Researcher: What surface does this 88-residue minibinder cover on its target, a DUF4177 domain-containing protein from Rhodobacterales?

The target is: MNNTPVTGHLIPMKQLLFSILVTGLSATAAQAACYADYKAKQDDPLRLHYGVAEISGDCTVRSAERQLQGRLASQGWTLLNVLSVFDDAGLDERKDSAGDNYLRY

The starting binder is: DDDDVAGVQLDLQLNNSPQQLQIMYDMILELYEEEEKREENDMEELRSNKVTIKQLMKAVKKVKGAGKLMRKLKRLAKKLKRLMKKKQ

The two are predicted to dock like this:
Amino acid sequence: MNNTPVTGHLIPMKQLLFSILVTGLSATAAQAACYADYKAKQDDPLRLHYGVAEISGDCTVRSAERQLQGRLASQGWTLLNVLSVFDDAGLDERKDSAGDNYLRY
Amino acid sequence: DDDDVAGVQLDLQLNNSPQQLQIMYDMILELYEEEEKREENDMEELRSNKVTIKQLMKAVKKVKGAGKLMRKLKRLAKKLKRLMKKKQ
Repeated sequence: MNNTPVTGHLIPMKQLLFSILVTGLSATAAQAACYADYKAKQDDPLRLHYGVAEISGDCTVRSAERQLQGRLASQGWTLLNVLSVFDDAGLDERKDSAGDNYLRY
Repeated sequence: DDDDVAGVQLDLQLNNSPQQLQIMYDMILELYEEEEKREENDMEELRSNKVTIKQLMKAVKKVKGAGKLMRKLKRLAKKLKRLMKKKQ
């Protein structure tokens, strides 16, 4: 009974598949809360405010501008510009400056 | 007549910290500088800026240590008055 060697054990395919499959279980980035400070106006009469607002999603000035433009407009304010974005550590230093507009809109 | 726009921003009267007043000055200065650069000015905007400067001066008078800011506001009011004369 001739037992010929089987050719077909050339590659350890399971190591390759295992490496691809699962090792990438990932760093969930802990998302810090995002805030922005901003300037806004109303016309006739001219009214000005500086405020701080919470931002959802991307923590960027451009994302904050898009979100705040709509939120402020619903309250009769025109966004002039966003000044910066920051996490919780930036809140206390801006609270007195924002006054009644601290986390209001 | 300085009273042609009735309106005191509620934000100017609440919690008038020196920092808040400085931010309000910076915003008014920015609005003035934009208007100064225009070839044609909107007199309604100039009058609104004038009223807002006067209201900010009233708020600054109530705050200790704001003398430098008051001097800046007086200079800005003079600049605005000259700009309004130029555009009449």

Modeller: It covers several strands, a neighbouring helix and nearby loops. All structures and outcomes here are computed predictions, not measurements. Each trial makes replacements in the template, the best binder so far.

Researcher: True or false: S17E with E30W would cost some predicted binding.

Modeller: True, binding is predicted to fall. The binder's E30 forms a salt bridge with target K39, which tryptophan cannot make. But the variant cannot be placed reliably, so neither replacement can be singled out.

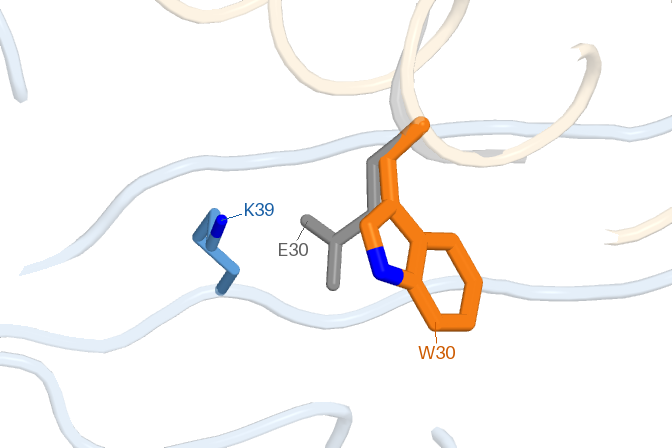
E30W near target K39, overlaid on the earlier pose, with the old side chain gray, the new orange and target residues blue. Here and below, any dashes link polar atoms that lie close in one sampled model; the text goes by what most predictions agree on, which may be fewer bonds.

Researcher: Does T52A leave binding unchanged?

Modeller: No, predicted binding rises greatly, and this becomes the template. T52, in the binder's second helix, grazes target L46 and L48. Alanine makes no lasting contact, but the binder shifts, bringing its L10 and D11 against target L46. Perhaps the smaller side chain lets it settle.

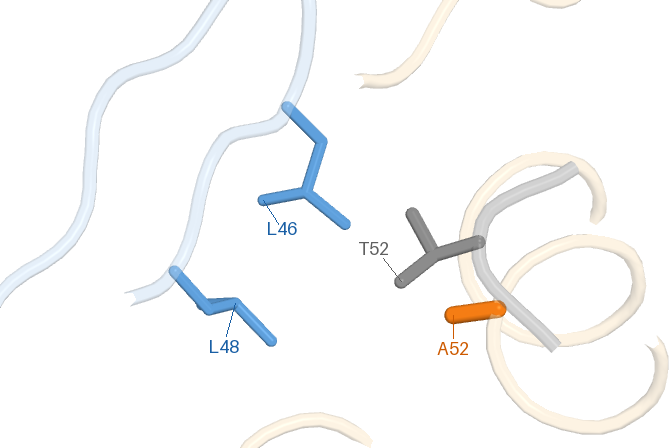
T52A beside target L46 and L48.

Researcher: If we make D11K, do we lose affinity?

Modeller: Yes, predicted affinity falls. On the binder's strand, D11 pairs its backbone with target L46 and forms a salt bridge with R47. Lysine keeps neither, plausibly because the arginine repels it.

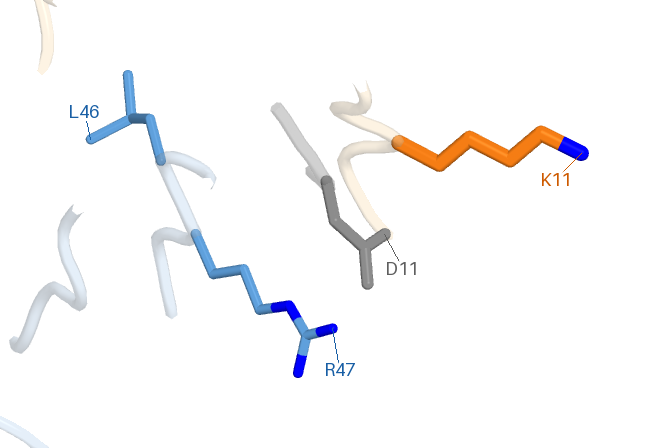
D11K beside target L46 and R47.

Researcher: True or false: L12F would weaken binding.

Modeller: True, in the prediction. The binder's loop residue L12 rests against target L48, whereas phenylalanine finds no steady partner and the adjoining strand rearranges its contacts. The ring may fit poorly.

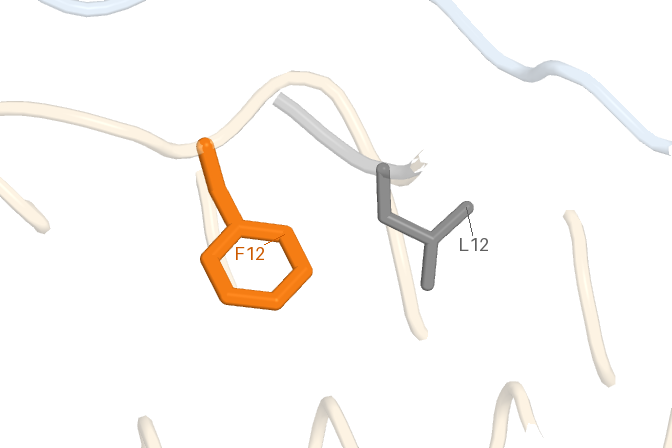
L12F, with the old binder overlaid on the new pose.

Researcher: Is binding the same after E30Q?

Modeller: No, computed binding goes up, and the replacement is carried forward. In the binder's first helix, a hydrogen bond to target K39 replaces the salt bridge. The pose also shifts, pairing binder Q9 with target L48, so the gain may arise elsewhere.

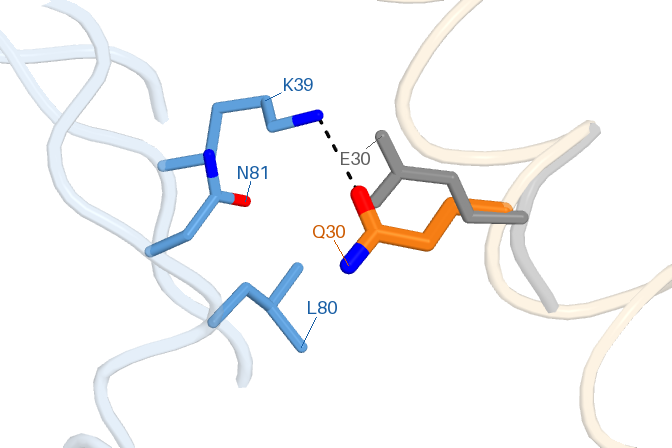
E30Q with target K39, L80 and N81.

Researcher: Do we lose affinity with S17D?

Modeller: No, predicted affinity is about the same, and the template stays. The binder's loop serine only brushes target S97. Aspartate hydrogen-bonds to it but approaches the target's negative D96, effects that may cancel. The pose shifts too.

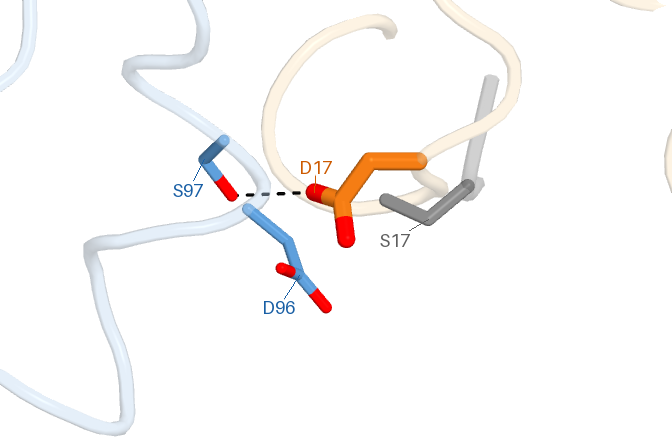
S17D beside target D96 and S97.

Researcher: True or false: Q9K with Q19E would cost binding.

Modeller: True, and the predicted loss is large. Binder position 9 loses its hydrogen bonds to target R47 and the L48 backbone, while position 19 loses a faint contact with target S97. Either new charge could be unwelcome, but this trial cannot separate them.

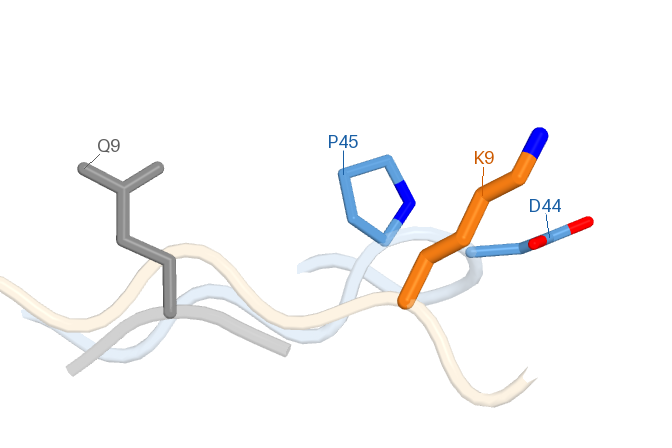
Q9K near target D44 and P45, with the old binder overlaid on the new pose.

Researcher: Does Q20N leave binding as it is?

Modeller: No, modelled binding goes down. Q20, in the binder's first helix, lies against target S97. The shorter asparagine keeps that contact and adds a hydrogen bond, so the contacts do not explain the loss.

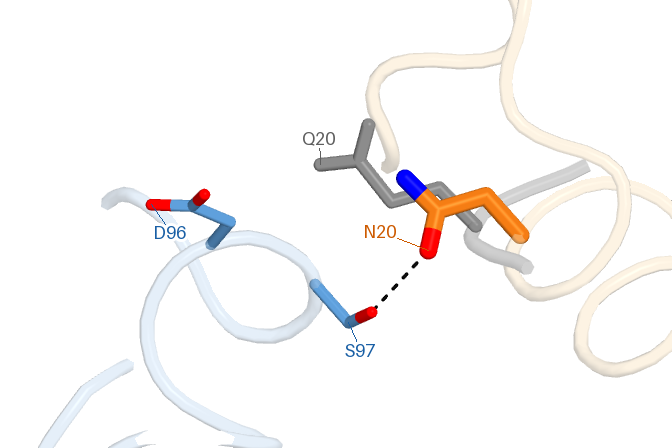
Q20N beside target D96 and S97.

Researcher: If we make D11E, does affinity drop?

Modeller: Yes, it is predicted to drop. In this template, binder D11 bonds to the target's L48 backbone and N101. Glutamate instead pairs with target L46 and forms a salt bridge with R47, while binder Q9 loses its bonds to R47 and L48. That rearrangement may outweigh the bridge.

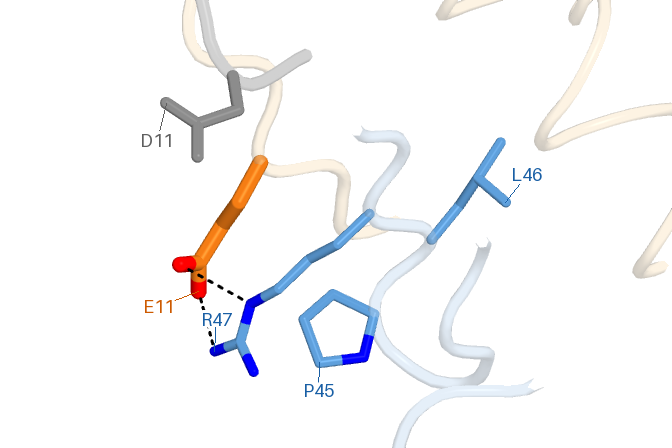
D11E with target P45, L46 and R47, the old binder overlaid on the new pose.

Researcher: True or false: G7Y would give up some binding.

Modeller: True, computed binding declines. The binder's loop glycine skims target P45 to R47. Tyrosine gains a backbone bond to L46, but binder D11 loses target L48 and H49, and binder M27 loses target L80. Glycine's flexibility may help accommodate those contacts.

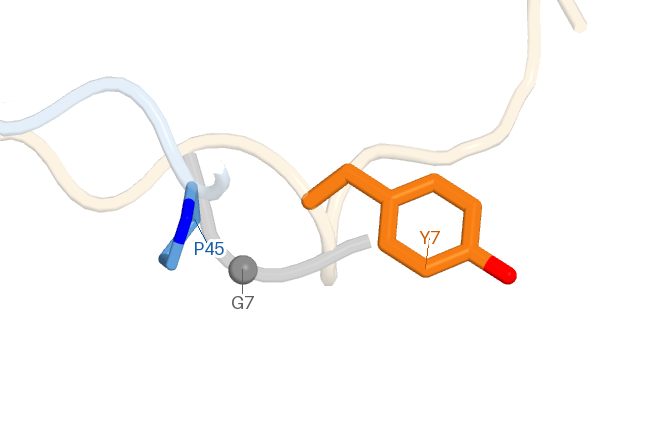
G7Y beside target P45.

Researcher: Do L10V and S17D together leave binding unchanged?

Modeller: No, predicted binding improves, and both enter the template. The pose shifts: binder position 10 moves from target L48 to L46, D11 forms a salt bridge with target R47, and D17 bonds to target S97. Since S17D alone changes little, valine appears to make the difference in this pairing, perhaps because its branched shape suits a strand.

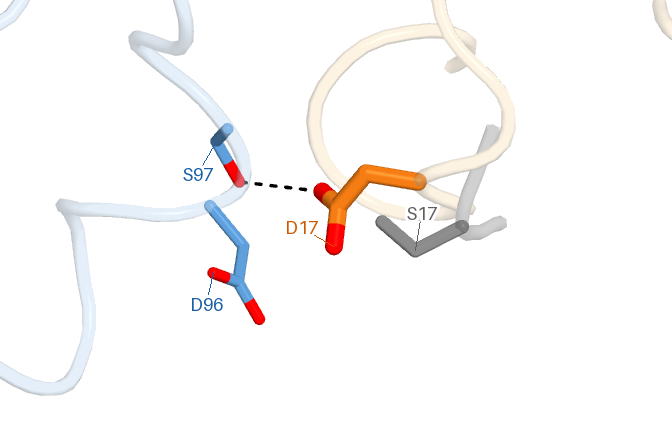
S17D, made alongside L10V, with target D96 and S97.

Researcher: Would I28L lose us affinity?

Modeller: No, expected affinity holds, and the template stays. In the binder's first helix, leucine meets target L48 more fully than isoleucine does, but either hydrophobic shape seems to serve.

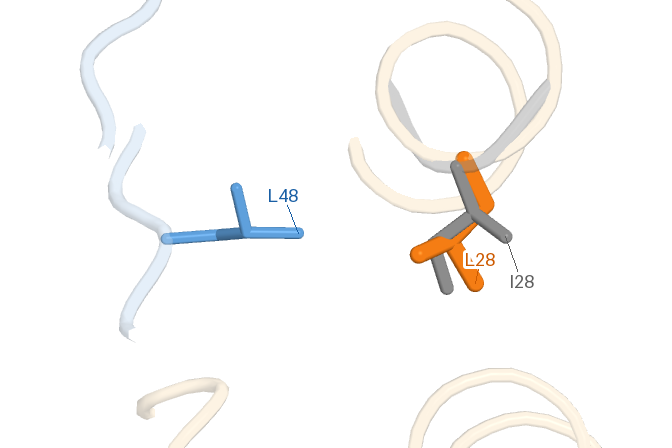
I28L beside target L48.

Researcher: True or false: N15R would reduce binding.

Modeller: True, predicted binding is reduced. The binder's loop asparagine bonds to the backbone of target D96. Arginine reaches the S97 backbone too, but binder D11 and D17 lose close contact with target R47 and D96, respectively. The long side chain may unsettle its neighbours.

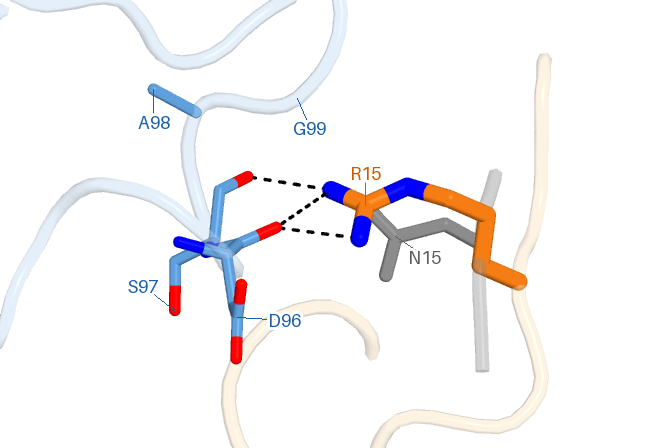
N15R with target D96, S97, A98 and G99.

Researcher: Is binding unchanged by Q13Y with M27F?

Modeller: No, modelled binding falls sharply. In the binder's loop, tyrosine loses Q13's hydrogen bond to target N101. In its first helix, phenylalanine keeps methionine's contacts with target K39, L48 and L80 but trades H49 for A40. The lost bond, the rigid ring or both could be responsible.

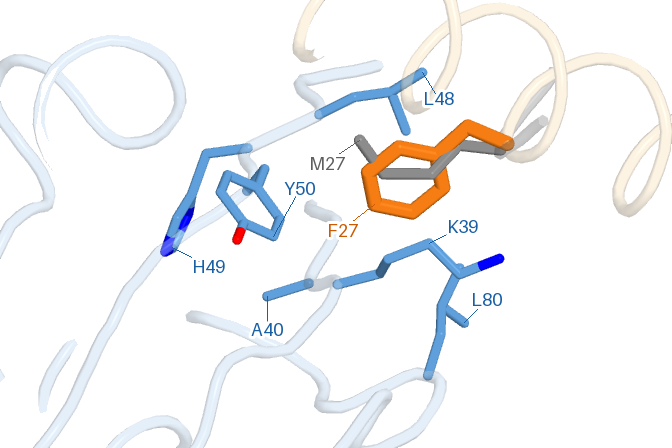
M27F among target K39, A40, L48, H49, Y50 and L80.

Researcher: If we make L12F on the present template, do we lose affinity?

Modeller: Yes, predicted affinity falls. This time both leucine and phenylalanine touch target L48, so a missing contact cannot explain both trials. Leucine's shape may simply fit better.

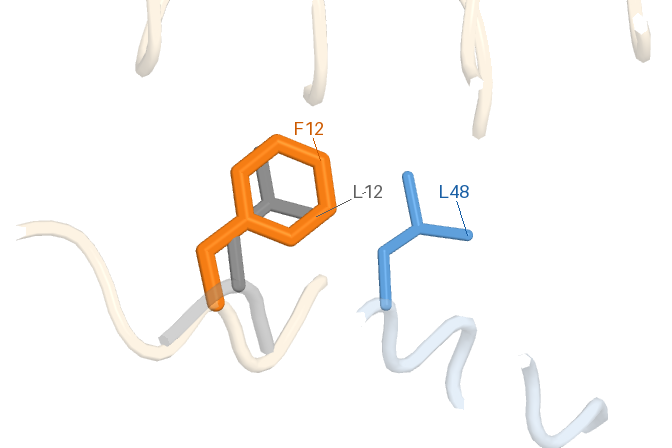
L12F beside target L48.

Researcher: True or false: Q19Y would cost binding.

Modeller: False; predicted binding is retained, and the template stays. Q19, in the binder's first helix, hydrogen-bonds to target S97, while tyrosine leans on target Y50. An aromatic contact apparently compensates for a polar one.

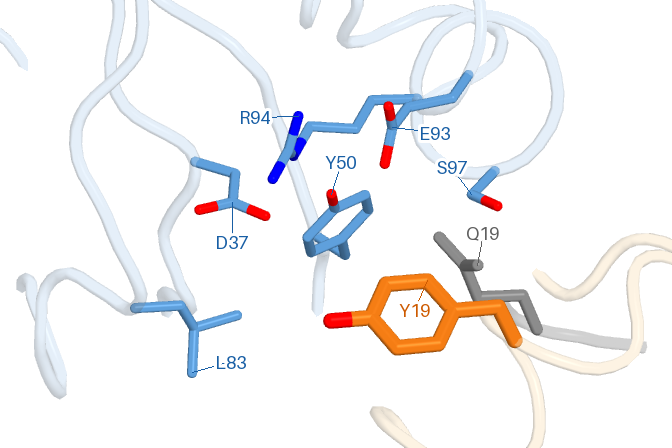
Q19Y with nearby target residues, including Y50, E93 and S97.

Researcher: Does Q9R leave binding unchanged?

Modeller: Yes, computed binding is about level, so the template is kept. Here binder Q9 only grazes target P45 and L46. Arginine adds a salt bridge to target D44 and a backbone bond to L46, possibly offset by binder Q19 losing its bond to target S97.

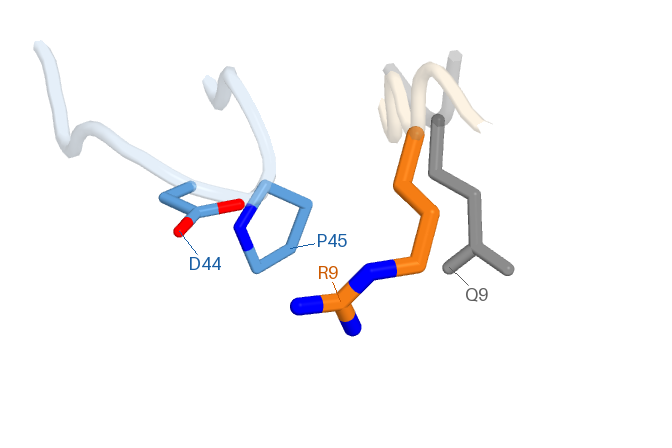
Q9R beside target D44 and P45.

Researcher: Which design ranks highest overall?

Modeller: The one carrying L10V, S17D, E30Q and T52A. Its predicted binding is far better than the start's, and its interface is modelled with confidence.

Its sequence is: DDDDVAGVQVDLQLNNDPQQLQIMYDMILQLYEEEEKREENDMEELRSNKVAIKQLMKAVKKVKGAGKLMRKLKRLAKKLKRLMKKKQ

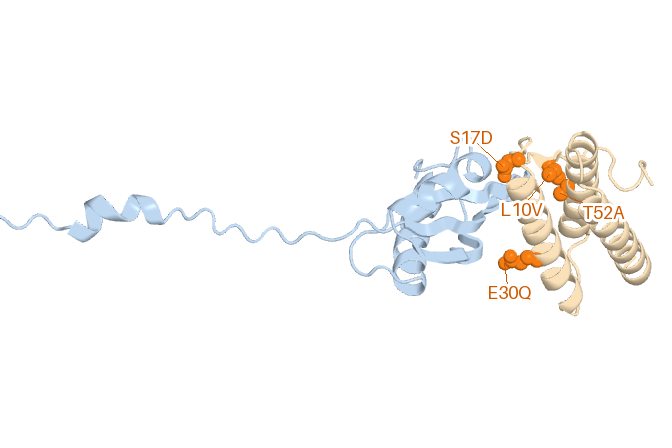
The final complex, with the target pale blue, the binder pale orange and side chains that differ from the start as orange spheres.

Researcher: What does this target want from a binder?

Modeller: The predictions favor hydrophobic cover over target L46, L48 and Y50, supplied by binder V10, L12, I23, M24, M27 and L31. They favor aspartate at binder position 11, pairing with the target's L46 backbone and R47, neutral glutamine at 30 facing target K39, and a small alanine at 52. Polar binder residues Q13, N15, D17 and Q20 meet the target's D96, S97 and N101 patch.

The binder tolerates arginine at 9, tyrosine at 19 and leucine at 28. The predictions argue against tyrosine at 7, lysine or glutamate at 11, phenylalanine at 12, arginine at 15 and asparagine at 20. They also disfavor S17E with E30W, Q9K with Q19E, and Q13Y with M27F, though these are judged only as pairs. Overall, they favor side chains that let the binder's strand and helices fit the target together, since an added local bond often brings no gain.